The surface this antibody Fv covered was a helix and its neighbouring loops, with many charged side chains, on tyrosyl-tRNA synthase from Mycobacteriales (possibly just one domain). Nobody measured binding; every structure and outcome here came from a prediction model.

Target: MRETTVAELKPGSPDGIVDLLVASGLSASKGAARRTIHEGGVSVNNIRVDNEEWVPQSSDFLHGRWLVLRRGKRSIAGVERIG

Starting design: VH: QVQLPESGPRLVKPSETLSLTCSVSGESINKSYFEWTWIRQHPGKGLEWIGNIFKDGDTEYSPSLKTRLTISIDTSKNQFYLRLNSATAADTAVYYCARTATYYSPNKERTPYTSVWGQGTTVTVSS VL: DIVMTQSPLSLPVTPGEPASISCRSSQSLDDGDFYQSFDWYLQKPGQSPQLLIYLVSNRASGVPDRFSGSGSGTYFTLKISRVEAEDVGVYYCMQRRQDPQTFGQGTKVEIK

Predicted structure:
């Protein structure tokens, strides 16, 4: 995954899907992230996320460590759980 | 049934603050995911996006207005507000509030987009 | 900023004739998303703007099928297959791909 080091989820961070999209560089702003979510263009681990208030739970992390974020047809980023 | 009447002083003196309220009825700001938006239209001109606010207080501002602009929201009153400092005659316009962006829609069909605008209020900046 | 440029700015029409309005964006609105965030609005005389076409080609609720939108990237078109008297007003294209969200200058459609 070419973008696997774009964002790191640290303990105590308020990291909902909007924040993750911005931190990973998939969205230029929180507004852009929200618009893409509402248009059905965001998925996490190949499951569409259509609620802008979605927050990852521990069980969402692949191998306890990774989220794979997608925006639209081609944009992809990894988010690594650190700690 | 959603309505967004704009209200506030219609005459503002130069250098003073232009302040408007958008009162949302027929829908709760706190239970929705729209952009709550201000747009203006200068006399005889086209539409200019001013900025928007989300229910959590996050804002997006037009860069040309950002240094004078505050948009705020009070979900308990179901209202959002425009404050534009240091008004000049160039701020004379019809001001609209609007609920913009898509409905929440989780399915694979084309997501319906609706855009609901207030009736507009004319604000004149003059001595 | 993405500048939206409409053509023509004034469009006198005879009822029953087709009409076409173009809009060019200064940057591509195709960035790999499923949809391009490009809309058309109509402001009838004395009214607030109303959404006509969203996401390039989708008619808003209640919009007659004589209106159609098309285009991609930097060039978009609104067509009215047969203009009716109620279609007069100012048409605006608009992008919401990036902030600031921006409108075209408007195309005034009127009966000649």
């Amino acid at each position: 995954m070419r973008e696997t080091t774009v964002a790191e989820l640290k303990p105590g961070s308020p990291d909902g899907i909007v924040d993750l999209l911005v931190a990973s560089g998939l969205s230029a702003s929180k507004g852009a992230a929200r618009r893409t979510i509402h248009e059905g263009g965001v998925s996490v681990n190949n499951i569409r996320v259509d609620n802008e208030e979605w927050v990852p739970q521990s069980s969402d992390f692949l191998h306890g460590r990774w989220l794979v974020l997608r925006r639209g047809k081609r944009s992809i980023a990894g988010v690594e759980r650190i700690g | 049934q959603v309505q967004l009447p704009e209200s506030g002083p219609r005459l503002v003196k130069p250098s003073e603050t232009l302040s408007l309220t958008c009162s949302v009825s027929g829908e709760s700001i706190n239970k929705s995911y729209f952009e709550w938006t201000w747009i203006r239209q200068h006399p005889g001109k086209g539409l200019e996006w001013i900025g928007n606010i989300f229910k959590d207080g996050d804002t997006e501002y037009s860069p040309s207005l950002k240094t004078r602009l505050t948009i705020s929201i009070d979900t308990s009153k179901n209202q959002f507000y425009l404050r534009l400092n240091s008004a000049t005659a160039a701020d004379t316009a019809v001001y609209y509030c609007a609920r913009t962006a898509t409905y929440y829609s989780p399915n694979k069909e084309r997501t319906p987009y609706t855009s609901v605008w207030g009736q507009g209020t004319t604000v004149t900046v003059s001595s | 900023d993405i500048v939206m440029t409409q053509s023509p700015l004034s469009l006198p029409v005879t009822p029953g004739e087709p009409a076409s309005i173009s809009c060019r964006s200064s940057q591509s609105l195709d960035d790999g998303d499923f949809y391009q965030s490009f809309d058309w609005y109509l402001q009838k005389p004395g009214q607030s703007p109303q959404l006509l076409i969203y996401l390039v080609s989708n008619r808003a609720s209640g919009v007659p099928d004589r209106f159609s939108g098309s285009g991609s990237g930097t060039y978009f078109t609104l067509k009215i297959s047969r203009v009716e008297a109620e279609d007069v007003g100012v048409y605006y294209c608009m992008q919401r791909r990036q902030d600031p969200q921006t409108f075209g200058q408007g195309t005034k459609v009127e009966i000649k």

Numbering runs sequentially along each chain; binder residues carry VH or VL, and bare residues are the target's. At the start, VH carboxylates paired with K30, R34 and R35, while VL's first binding loop lay across R71, G72 and K73. Each mutant was built on the current lead and compared with it.

## VH T102S and N107T

I'd call VH T102S with VH N107T neutral for predicted binding. Both sat at the interface's fringe. The smaller serine still brushed H38 but no longer E39, and the threonine gave up a faint touch on R48. VH D58 also lost its salt bridge to K30, apparently at little cost. The starting design remained the lead.

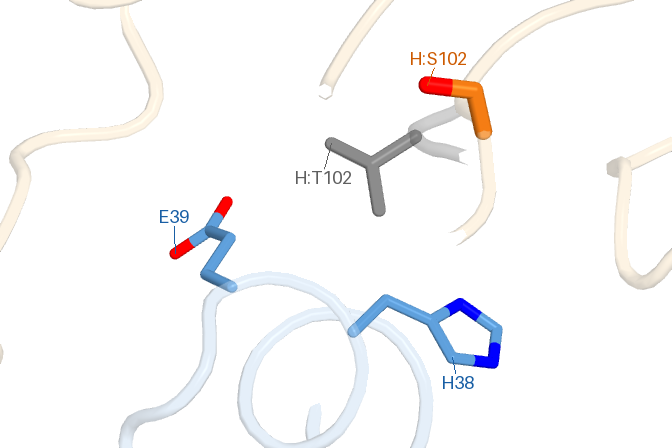
VH T102S beside H38 and E39, with the old side chain gray, the new one orange and target residues blue. In every panel, a dashed line is a polar contact in that particular model; only those that persist from model to model count as bonds in the text.

## VL D99V and Q101K

For VL D99V with VL Q101K, the model expected binding to rise. The contacts don't explain why. The aspartate had only grazed S29 and R35, the valine made no steady contact, and the lysine put a positive charge near R35. VH D58 lost its bridge to K30, and VH E60 its hydrogen bond to G31's backbone. Both swaps went forward in the new lead.

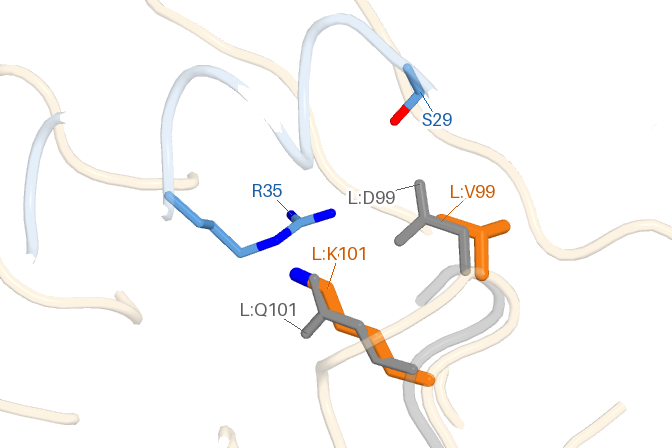
VL D99V and Q101K, with S29 and R35.

## VL D30Y and G32D

With VL D30Y and VL G32D, the complex was predicted to be less stable. Neither residue at VL 30 made steady contact. The glycine had hydrogen-bonded to K73, backbone to backbone; the aspartate bonded to R74 and S75 instead. VL D31 lost its backbone bond to R71, and VL D33 switched its salt bridge from R71 to R74. I suspect the loop had slipped from a better position.

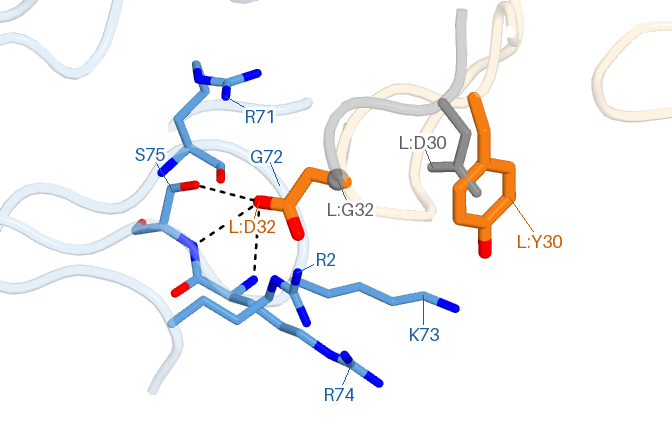
VL G32D and D30Y, with the target stretch from R71 to S75.

## VH E35D and VL Y35F

I'd call VH E35D with VL Y35F a predicted loser. The shorter aspartate kept the salt bridge to R35 but no longer packed against it. Lacking the tyrosine's hydroxyl, the phenylalanine only skimmed E39, and VL F34 came off G40. Keeping the charge and the ring was seemingly not enough.

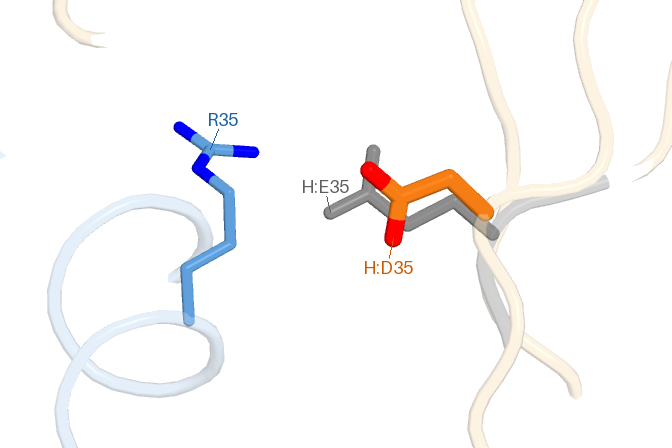
VH E35D beside R35.

## VH F54Q, Y104N and Y113K

For VH F54Q, Y104N and Y113K, the model expected binding to fall sharply. The glutamine still lay against R34 but lost the ring's contact with G31. The asparagine traded packing on G40 for a backbone bond with H38, while VH 113 had no steady contact either way. VH E35, VH D58 and VL F34 all lost packing too, suggesting a generally looser fit.

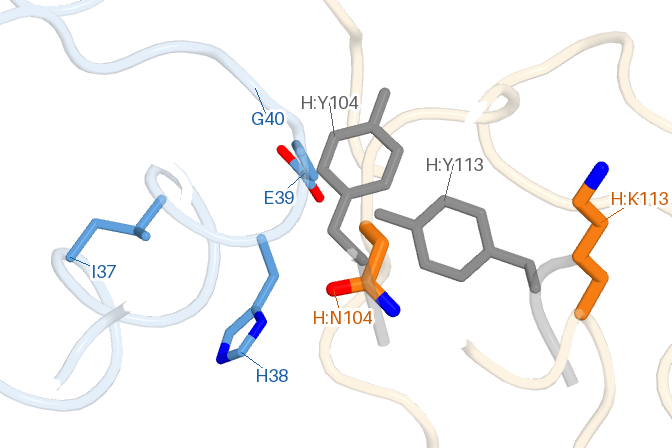
VH Y104N and Y113K, with target residues I37 to G40.

## VH Y104H and VL Y35G

Given VH Y104H and VL Y35G, the modelled complex was less stable. The histidine also exchanged G40 packing for a backbone bond to H38. Glycine left no side chain to rest on E39, and VL F34 again lost G40. The new bond probably couldn't repay the missing packing.

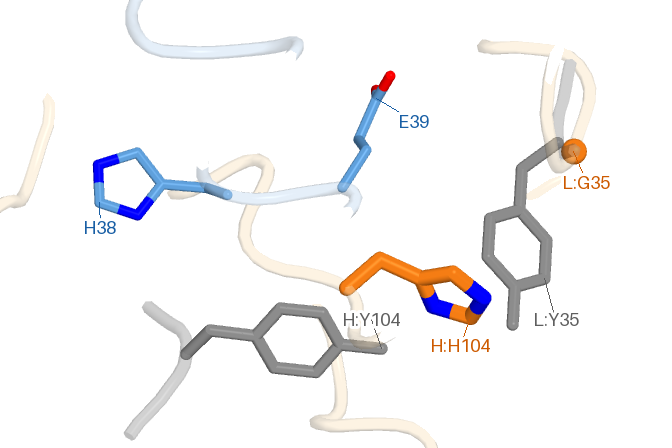
VH Y104H and VL Y35G with H38 and E39, the old binder laid onto the new pose.

## VH P106H and VL G32Q

I'd call VH P106H with VL G32Q a loser for predicted binding. The histidine hydrogen-bonded to D50, which proline had only grazed, and VH T102 settled against H38. But the glutamine merely brushed R74, and the backbone bonds to K73 and R71 disappeared. Perhaps this loop needed glycine's small size and flexibility.

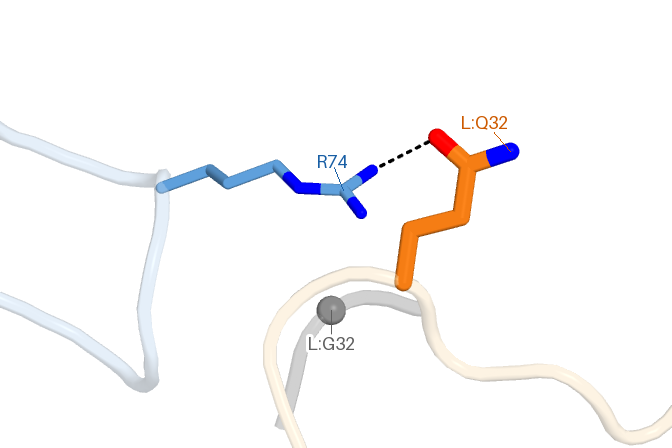
VL G32Q beside R74.

## VL D33T and F34W

For VL D33T with VL F34W, the model expected binding to drop. Threonine still packed against R71 but, being uncharged, couldn't keep the salt bridge. Tryptophan held G72 and K73 while losing G40 and G41, so a larger ring bought no extra coverage. Either loss could have been responsible.

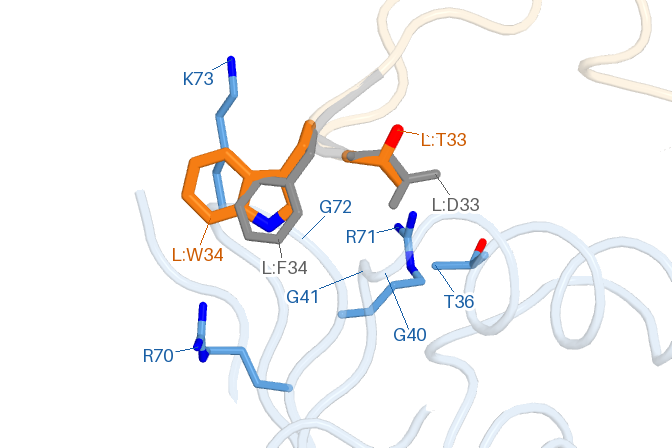
VL F34W and D33T, with G40, G41 and R71 to K73.

## VH E35Q, F54Y and Y104N

With VH E35Q, F54Y and Y104N, the complex was predicted to be far less stable. The model couldn't place this mutant reliably, so its contacts were unknown. The swaps removed a charge paired with R35, added a hydroxyl to the ring against G31 and R34, and took a ring off G40.

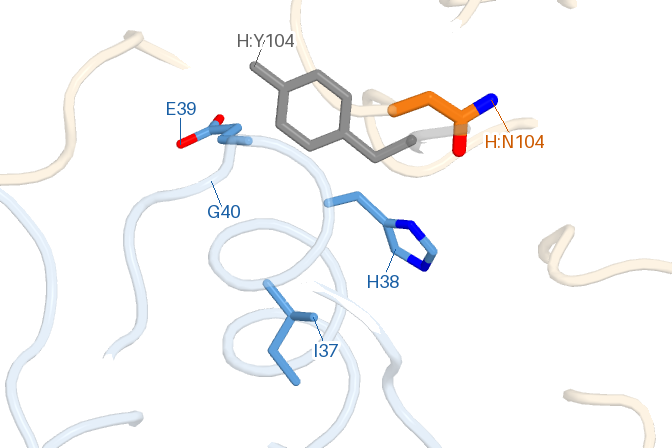
VH Y104N, with target residues I37 to G40.

## VH S105Y and VL D31E

I'd call VH S105Y with VL D31E neutral in the model. The tyrosine just reached H38 and D50, where serine had no steady contact. The glutamate lost the backbone bond to R71, only brushing it and R74, so that bond looked dispensable. VL S37 gained a hydrogen bond to E39, possibly offsetting the loss. Neither swap was kept.

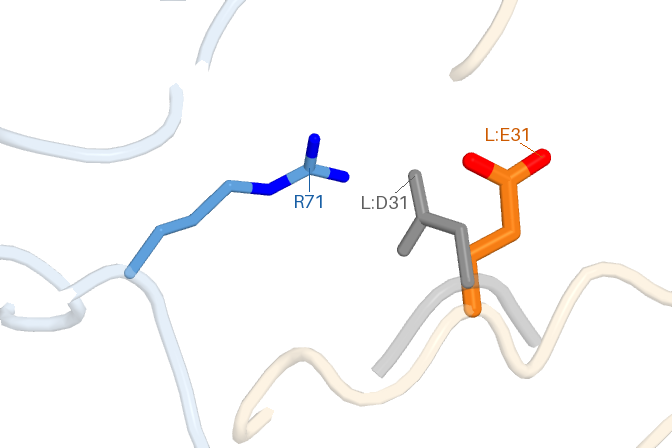
VL D31E beside R71.

## VH Y104R and VL Y35S

For VH Y104R with VL Y35S, the model expected weaker binding. Arginine kept G40 and added H38, but brought its positive charge near R48. Serine lost the tyrosine's hold on E39, and VL F34 left G40. VL L55 now packed on E39, apparently without making up the difference.

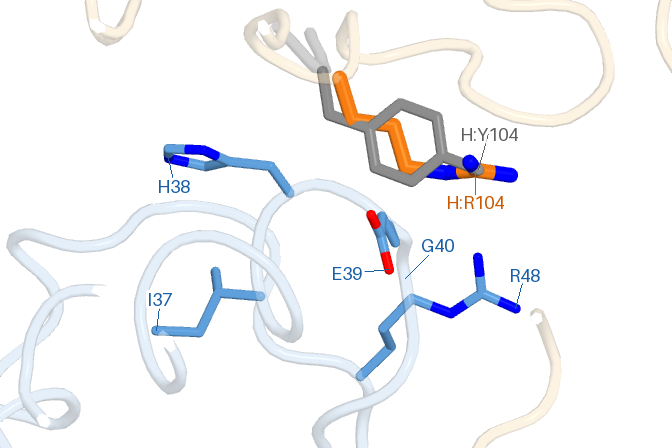
VH Y104R, with H38, G40 and R48.

## VH E60Y, VL G32N and Y35L

Given VH E60Y, VL G32N and VL Y35L, the predicted complex was much less stable. No trustworthy pose emerged. The mutant had given up a carboxylate paired with R35, the glycine bonded to K73 and the ring on E39, and their contributions couldn't be separated.

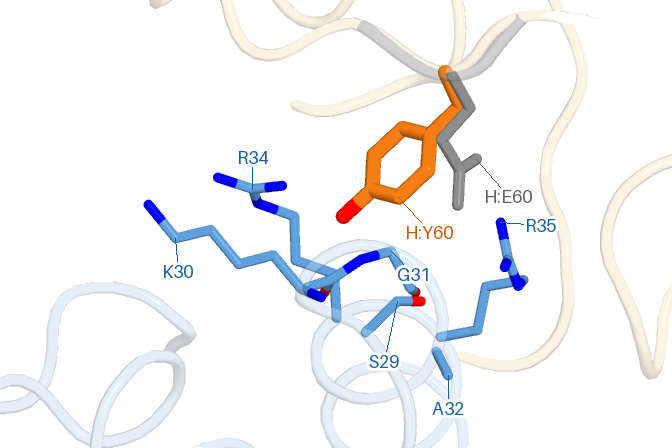
VH E60Y near G31, R34 and R35, the mutant laid onto the earlier design's pose.

## VH K108F, VL G32S and F34I

I'd call VH K108F with VL G32S and F34I a heavy predicted loser. The new phenylalanine gained packing on D50. However, serine lost the K73 bond, and isoleucine packed on R71 instead of spanning G40, G41, G72 and K73. VL D33 abandoned its R71 bridge and contacted R74. Exposed glycine backbone probably suited a flat ring better than a branched chain.

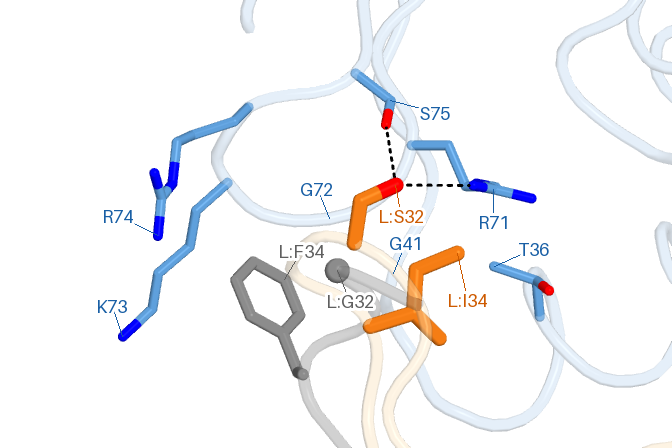
VL F34I and G32S, with G41 and R71 to S75.

## VH D56Y, Y104L and VL D33E

For VH D56Y, VH Y104L and VL D33E, the model expected binding to rise. The tyrosine gave up a salt bridge to R34 but packed against R34, E52 and E53, hydrogen-bonding to both glutamates. Leucine packed on H38 and E39 rather than G40. The longer VL glutamate kept the R71 bridge and added packing and a hydrogen bond to T36, despite nearing E39's negative charge. Broader contact plausibly helped, though no swap could be credited alone. This mutant became the current lead.

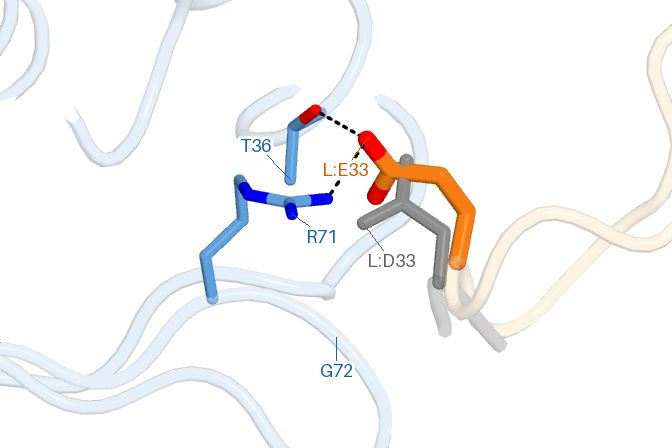
VL D33E, with T36, R71 and G72.

## VH K55S, VL F34M and L55R

With VH K55S, VL F34M and VL L55R, the modelled complex was far less stable. Its pose was too uncertain to read. The swaps removed the lysine paired with E53 and the ring over the target's glycines, and put arginine where leucine had grazed E39.

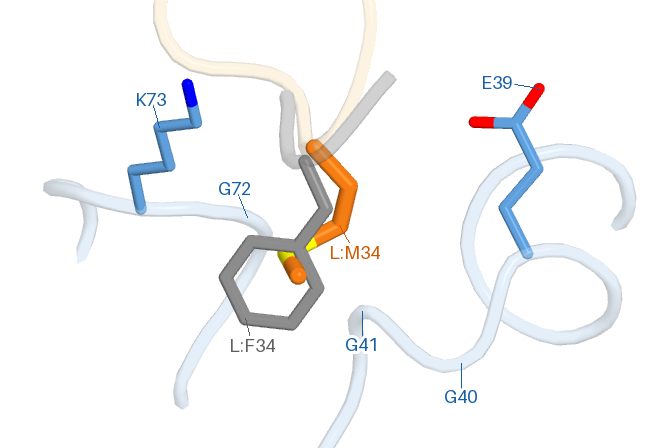
VL F34M, with G40, G41, G72 and K73.

## VH E35Q, F54Y and Y56D

I'd call VH E35Q, F54Y and Y56D a severe loser for predicted binding. Again, there was no dependable pose. Restoring aspartate removed the tyrosine spanning R34, E52 and E53. The other swaps had already appeared together in an unplaceable mutant, which cast suspicion on that pair.

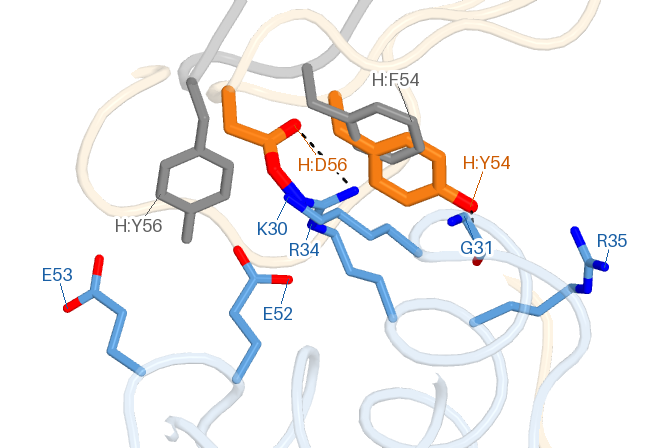
VH Y56D and F54Y, with G31, R34, E52 and E53.

## The design and its target

The best design carried VH D56Y and Y104L with VL D33E, D99V and Q101K. It was predicted to bind far better than the start, with a confidently modelled interface.

Final design: VH: QVQLPESGPRLVKPSETLSLTCSVSGESINKSYFEWTWIRQHPGKGLEWIGNIFKYGDTEYSPSLKTRLTISIDTSKNQFYLRLNSATAADTAVYYCARTATYLSPNKERTPYTSVWGQGTTVTVSS VL: DIVMTQSPLSLPVTPGEPASISCRSSQSLDDGEFYQSFDWYLQKPGQSPQLLIYLVSNRASGVPDRFSGSGSGTYFTLKISRVEAEDVGVYYCMQRRQVPKTFGQGTKVEIK

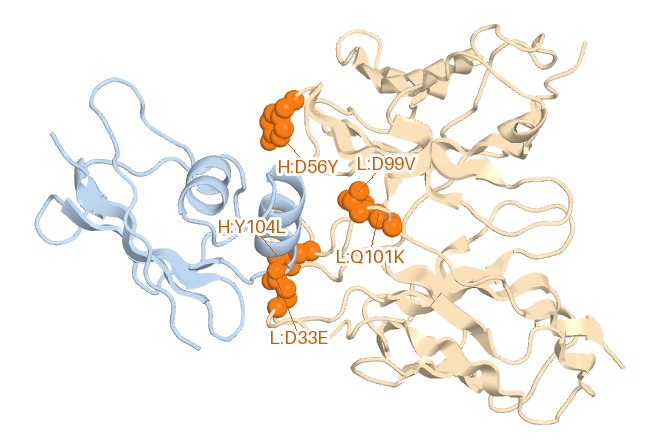
The final complex, target pale blue and binder pale orange, with side chains that differ from the start as orange spheres.

Swaps always came in groups, so each preference is an inference. The predictions favored carboxylates facing the target's arginines: VH E35 and E60 at R35, VH D58 at R34, and VL E33 at R71. Near E52 and E53, they favored VH K55 for charge, and VH Y33 and Y56 for packing and hydrogen bonds.

They also favored phenylalanine over exposed glycines, at VH 54 and VL 34, and glycine at VL 32 against K73's backbone. Around H38 and E39, the best design used VH L104 and VL Y35 for packing, with VL R96 and R97 supplying countercharge.

The predictions argued against adding a side chain at VL 32, replacing the rings at VH 54, VL 34 or VL 35, shortening or neutralizing VH E35, and putting asparagine, histidine or arginine at VH 104. New contacts at the edge, with D50 or R74, never made up for disturbing that core.